Our target is A-type ATP synthase subunit F.

Its sequence is: MELAVIGKSEFVTGFRLSGIKKIYEVADAAETESAVKEVLDDNNIGIIVMHNDDIGNLPEILMKNLNESVQPTVVALGGSGEGSTSLRDKIKQAVGVDLWK

The minibinder we start from is: PSFRVRELIRDGIVLIYRAENANDARALENAADRVAEELKKKGLTRFERIALFGLLGFLRALAIVLRKGRYVDIALRAAREAAENIKRILNN

Predicted structure:
């Protein structure tokens, strides 16, 4: 069983340099969907690591399949708050003002 | 690398080697949060940034896998191998 990483260049680089061999570098949503489908069918992959933004851009059917998958188990990393920032804080960071006065 | 970056990486590596189960996930997440705060600072070299980014990814991924309780052995092996590679990079 192996760990696979799916993501854009900047996301996968640290994993690649740390020795991960199953790297699926993807440039857009179509490539991401193709990689996700391939990895979901690969019985040698136990863990998929992906950025939350890439998961969120998947079609709902694939997102559901990832969320329900036991093998592989999905590890979702990152996002605008690193897992703790609220939606309000995400918008504040993006536009520089607090829209919820 | 600066003393603070070396300290963060050393502490994160120790936690990766000692991790066993879901009870260790909080410590891994706390270490990841400290690494994330350091990554916000200016003045990091590209080398330091890459090392900290890799460490952050593994600390958080391991914490998630430990909480899920599936394929923990795969995650521990991958994270410990990554820790060894990060150590080699820092020592060059």
């Amino acid at each position: 069983m192996e760990l696979a990483v799916i993501g854009k260049s900047e996301f996968v680089t640290g994993f690649r340099l740390s020795g991960i061999k199953k790297i699926y570098e993807v440039a857009d949503a179509a490539e991401t969907e193709s990689a996700v489908k391939e990895v979901l069918d690969d019985n040698n992959i136990g863990i998929i690591v992906m950025h939350n933004d890439d998961i969120g851009n998947l079609p709902e059917i694939l997102m559901k399949n990832l969320n329900e998958s036991v093998q592989p188990t999905v590890v979702a990393l990152g996002g605008s708050g690193e897992g703790s920032t609220s939606l309000r804080d995400k918008i504040k960071q993006a536009v520089g003002v607090d829209l919820w006065k | 690398p600066s003393f603070r970056v070396r300290e963060l990486i050393r502490d994160g590596i120790v936690l990766i080697y000692r991790a066993e189960n879901a009870n260790d996930a909080r410590a891994l997440e706390n270490a990841a949060d400290r690494v994330a705060e350091e990554l916000k600072k200016k003045g990091l070299t590209r080398f330091e940034r890459i090392a900290l980014f890799g460490l952050l990814g593994f600390l958080r991924a391991l914490a998630i896998v430990l909480r899920k309780g599936r394929y923990v052995d795969i995650a521990l092996r991958a994270a410990r191998e990554a820790a060894e590679n990060i150590k080699r990079i820092l020592n060059n």

Every structure and binding effect we discuss is inferred by computation, and none has been measured.

We begin with the binder carrying Y71L, which is predicted to underperform the starting design, our reference for now. The binder's Tyr71 sits in a loop and rests against the target's Met1, Gly46, Ile47 and Gln71. With leucine, no reliable bound structure emerges, so we can only suspect that it fails to replace what tyrosine offers. We keep the tyrosine.

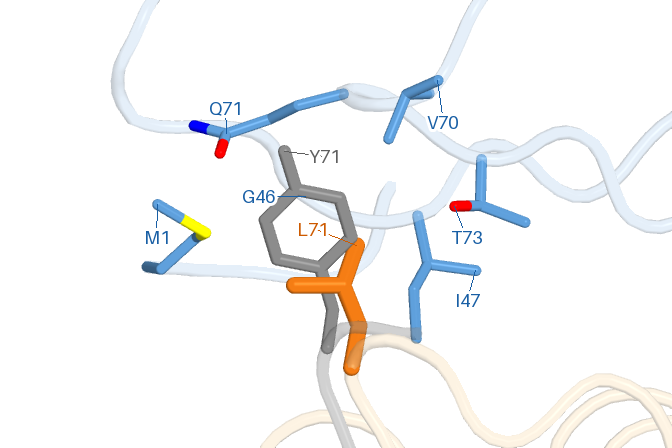
Y71L is shown near target Met1, Gly46, Ile47 and Gln71, with the old side chain gray, the new one orange and target residues blue. Only one of the repeated predictions is pictured each time, with dashes for its possible hydrogen bonds; only those that persist from model to model count as bonds in the text.

Next comes A61T, and relative to the reference, predicted binding improves greatly. Ala61, in the binder's third helix, only grazes the target's strand residues Val75 and Leu77, whereas threonine settles against Val75. Its small, branched side chain plausibly fills space that alanine leaves empty. This becomes the reference.

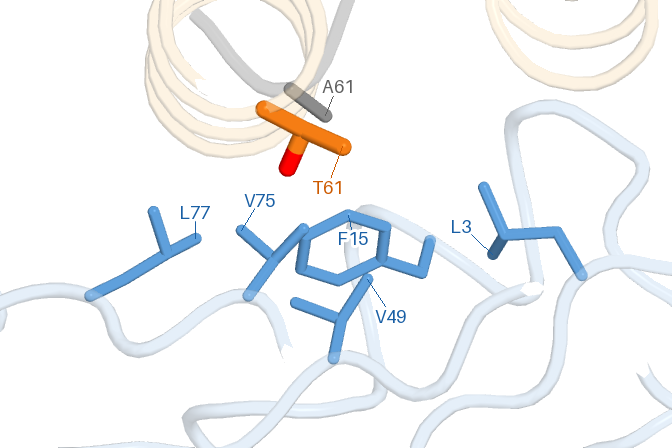
A61T is shown with target Phe15, Val49, Val75 and Leu77.

It is Y71N that we evaluate now, and the result is a tighter predicted binder than the reference. Asparagine gives up tyrosine's contact with target Met1 but stays against Ile47, and it hydrogen-bonds to the Gly46 backbone, Gln71 and Thr73. Nearby, binder Ile74 gains contact with target Gly46, while binder Arg70 loses its hydrogen bond to target Thr73. A short amide, able to both donate and accept hydrogen bonds, seems to suit this polar patch. We carry it forward.

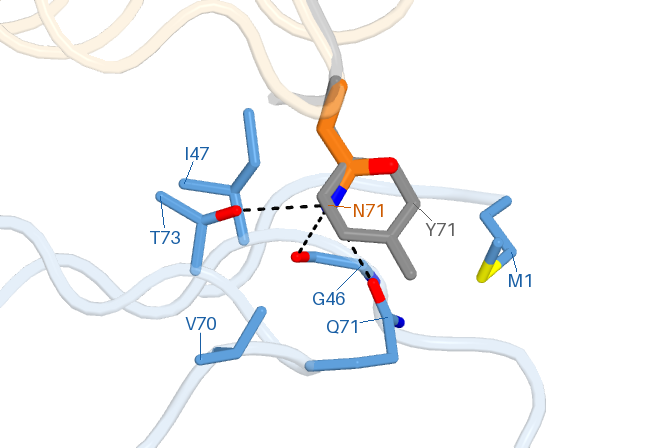
Y71N is shown with target Gly46, Ile47, Gln71 and Thr73.

For R26E, the summary is no real movement in predicted binding. Neither arginine nor glutamate at this position in the binder's second helix keeps a lasting contact with the target, which may be why reversing the charge matters so little. The reference stands.

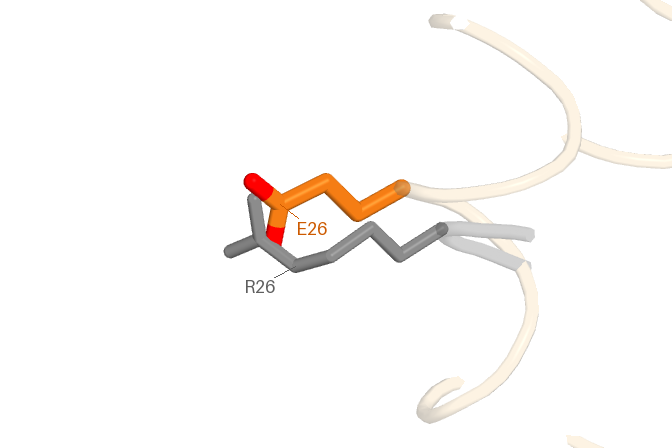
R26E is shown with no target residue near enough to draw.

Carrying G54T, the binder is expected to bind much like the reference. Gly54, in its third helix, brushes the target's helical Gly14 and Ser18. Threonine makes fuller contact with Gly14, but binder Ile74 loses touch with target Gly46. The gain and loss may offset each other, and we keep glycine.

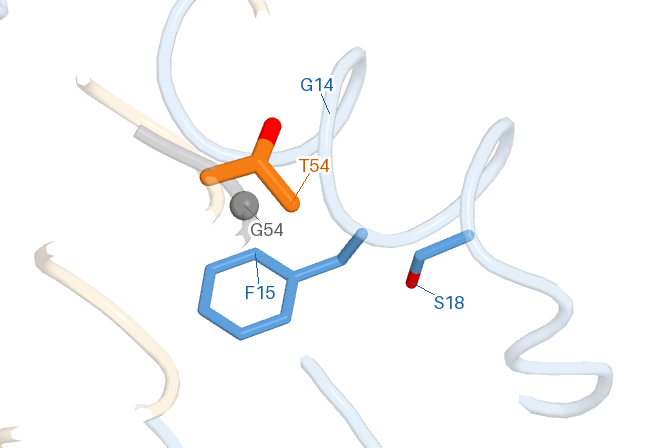
G54T is shown with target Gly14, Phe15 and Ser18.

Now a note on R60Q and K68A, which together weaken predicted affinity. In the reference, binder Arg60 lies against target Trp100 and hydrogen-bonds to its backbone, while binder Lys68 hydrogen-bonds to the backbone of target Val74. Gln60 touches target Leu77 instead, and Ala68 has no lasting partner. Along the same third helix, binder Phe53 and Leu56 also lose Trp100. The long side chains may help seat this helix, but we cannot assign the loss to either mutation alone. Neither is kept.

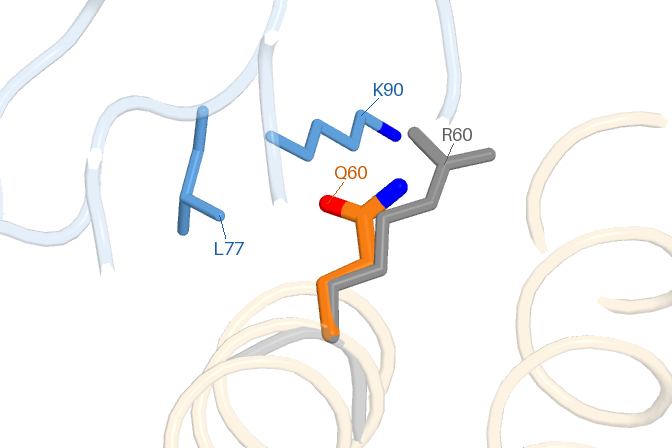
R60Q is shown with target Leu77 and Lys90, with the old binder laid onto the new pose.

Here we have the binder carrying N71H, which is modelled to bind less well than the reference. Histidine touches target Met1, Gly46 and Ile47 and still hydrogen-bonds to Gln71, but asparagine's bonds to the Gly46 backbone and Thr73 disappear. Binder Phe53 and Leu56 lose target Trp100, and binder Ile74 loses target Gly46. Polarity alone appears insufficient without suitable geometry, and asparagine stays.

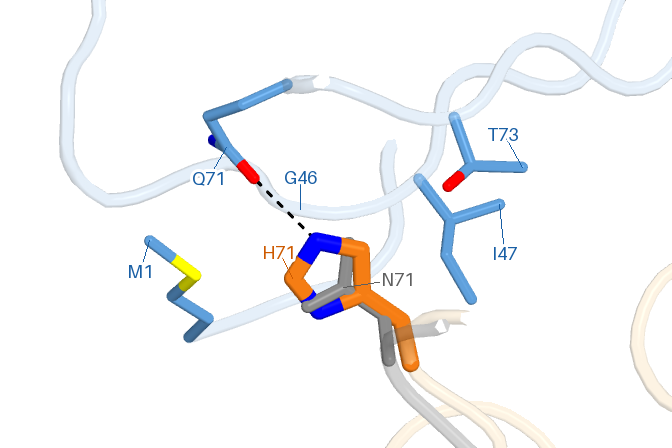
N71H is shown with target Met1, Gly46, Ile47, Gln71 and Thr73.

With A36V, predicted binding remains about where the reference has it. This second-helix position makes no sustained target contact as alanine or valine, so the extra bulk apparently adds nothing to the interface. We keep alanine.

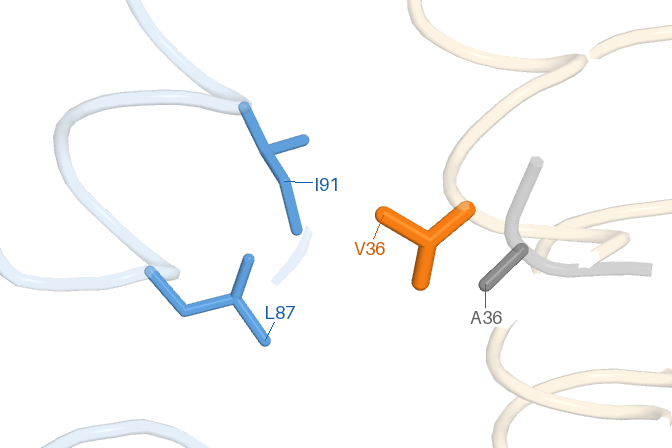
A36V is shown with target Leu87 and Ile91.

It is N71L that we consider in this round, and it gives a far looser predicted binder than the reference. Leucine rests on target Gly46 and Ile47, but its side chain cannot make asparagine's hydrogen bonds. Binder Phe53 and Leu56 again lose target Trp100, and binder Ile74 loses target Leu3. Because leucine and asparagine are similar in shape, the comparison points to the amide's hydrogen bonds as the valuable feature. The reference is unchanged.

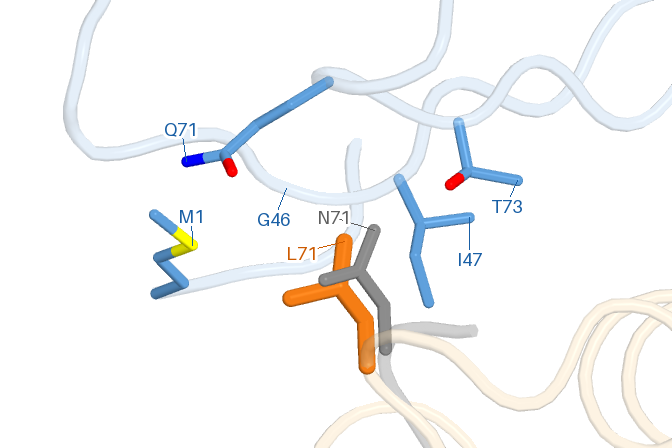
N71L is shown with target Gly46, Ile47, Gln71 and Thr73.

For F53W, the short version is that predicted binding moves neither clearly up nor down. Binder Phe53 lies against target Val97 and Trp100. The larger ring keeps Trp100 and exchanges Val97 for Phe11 and Gly14, while binder Ile50 gains target Leu17. These contacts do not explain why nothing improves. Phenylalanine stays.

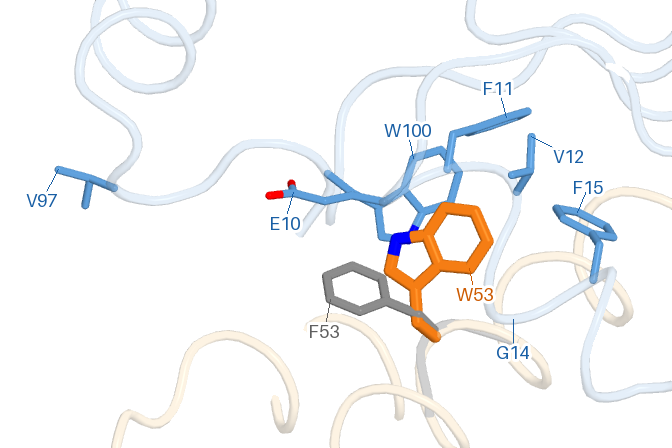
F53W is shown with target Phe11, Gly14, Val97 and Trp100.

Carrying I50Q, the binder is computed to bind about as well as the reference. Ile50, in its third helix, only skims target Thr13, Gly14 and Leu17. Glutamine leans more fully on Leu17, though a polar side chain may gain little from that hydrophobic neighbour. We retain isoleucine.

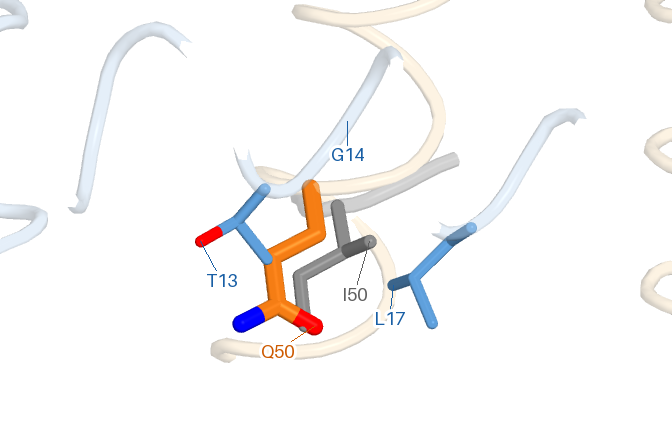
I50Q is shown with target Thr13, Gly14 and Leu17.

A word on T61W, which sharply weakens predicted affinity. Binder Thr61 fits against target Val75, whereas the tryptophan variant cannot be placed on the target with confidence. Crowding is a likely explanation: there seems to be room for a little more than alanine, but not for a large double ring. Threonine stays.

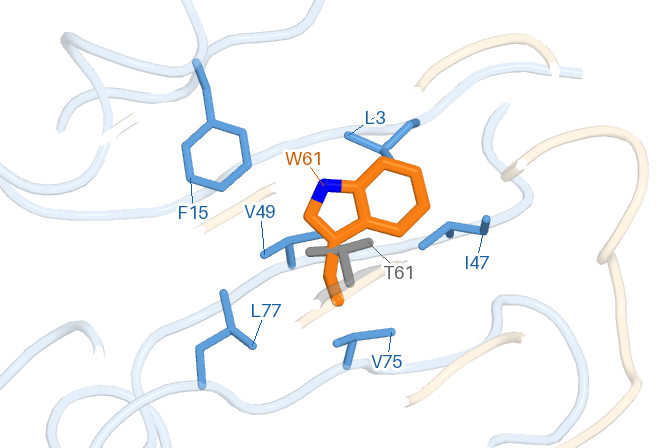
T61W is shown with target Phe15, Ile47, Val49, Val75 and Leu77.

Now take the binder carrying F58I and A78T, which is predicted to outperform the reference. In its third helix, Phe58 touches target Phe15, Ser18 and Ile20, and isoleucine keeps only Phe15. In its fourth, Ala78 hardly reaches target Leu3 and Ile20, while threonine sits against Leu3. Elsewhere, binder Ile50 meets target Leu17, binder Ala82 meets target Ser18, and binder Arg77 forms a salt bridge with target Glu2. Shrinking one side chain while enlarging another may let both helices settle more snugly, though we cannot credit either mutation separately. Both enter the reference.

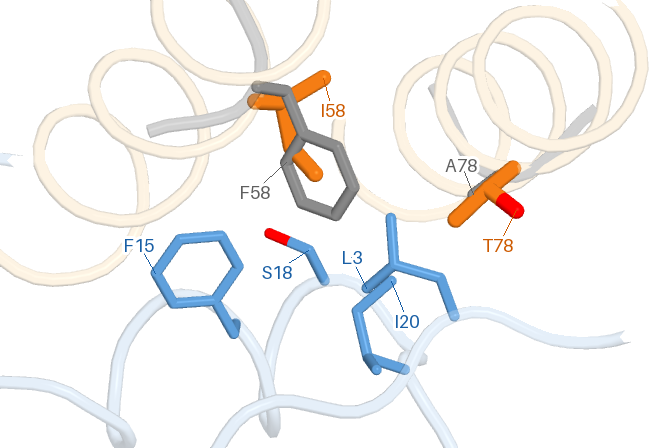
F58I and A78T are shown with target Leu3, Phe15, Ser18 and Ile20.

Turning to I86F, predicted binding improves relative to that reference. This fourth-helix position only brushes target Ser18, before and after. The gains lie in the binder's third helix, where Phe47, Ile50 and Ile58 pick up target Leu17, Thr13 and Ser18, respectively. The effect may be indirect, since the residue's own contacts do not explain it. We carry Phe86 forward.

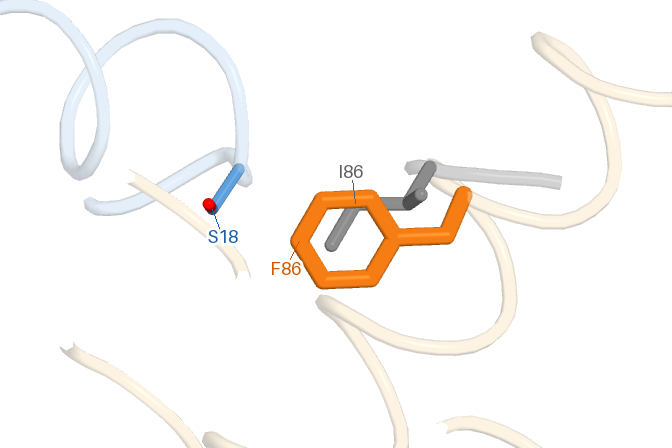
I86F is shown with target Ser18.

It is K68L that we examine next, and the variant is predicted to be about as tight a binder as the reference. By now, binder Lys68 rests on target Thr73 without its earlier hydrogen bond to target Val74. Leucine scarcely reaches Thr73, suggesting that this contact contributes little. Lysine stays.

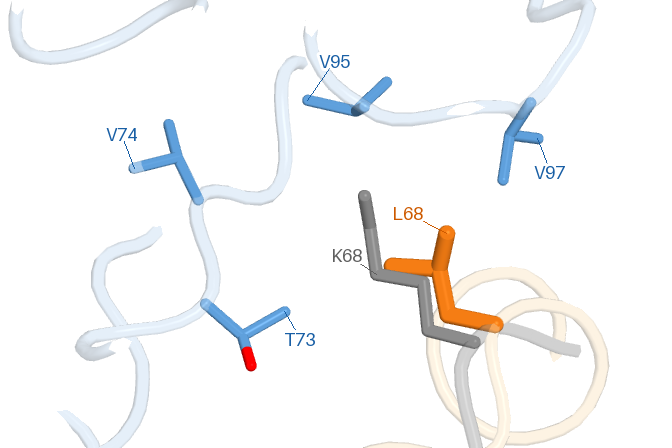
K68L is shown with target Thr73, Val74, Val95 and Val97.

For N85T, the summary is essentially no shift in predicted binding. In the binder's fourth helix, both asparagine and threonine lie against target Ser18 and hydrogen-bond to its backbone, so a hydroxyl can apparently stand in for the amide. Binder Ile58 also gains target Ile20, without evident benefit. We keep asparagine.

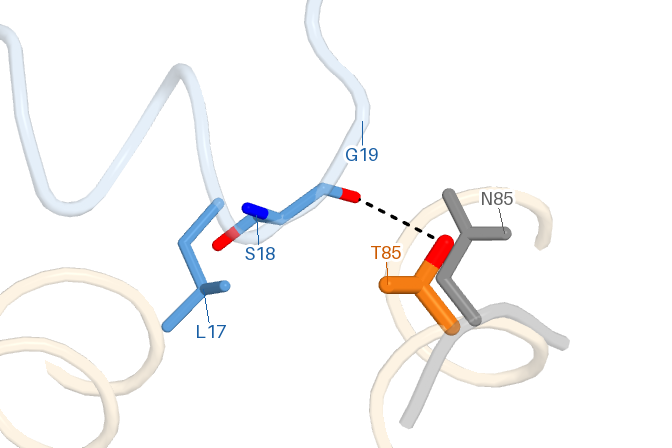
N85T is shown with target Leu17, Ser18 and Gly19.

The best design overall therefore carries F58I, A61T, Y71N, A78T and I86F. It is predicted to bind far better than the start, and its interface is modelled with confidence.

Its sequence is: PSFRVRELIRDGIVLIYRAENANDARALENAADRVAEELKKKGLTRFERIALFGLLGILRTLAIVLRKGRNVDIALRTAREAAENFKRILNN

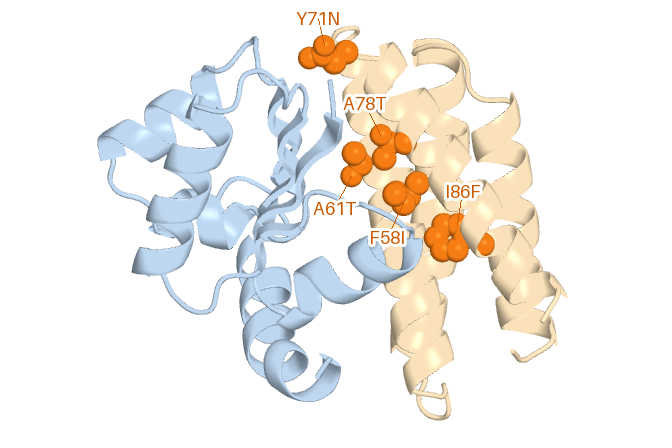
The whole final complex is shown with the target pale blue, the binder pale orange and the side chains that differ from the start as orange spheres.

So what does this target want from a binder? Most clearly, the predictions favor a small, branched threonine at binder position 61, against target Val75, and asparagine at 71, hydrogen-bonding to target Gly46, Gln71 and Thr73. They also favor binder Ile58 and Thr78 as a pair, against target Phe15 and Leu3, and phenylalanine at 86, perhaps indirectly.

Around these, the binder's hydrophobic Ile64, Val65 and Ile74 cover the target's strands, and its Phe47, Ile50 and Ile89 gather on target Leu17. Binder position 53 accepts either aromatic residue tried against target Trp100, and 85 accepts either hydrogen-bonding residue tried against target Ser18.

The predictions argue against a bulky ring at binder position 61, against leucine, histidine or tyrosine at 71, and against shortening Arg60 and Lys68 together. Overall, they favor side chains sized for the available space, with polar groups placed where the target can meet them.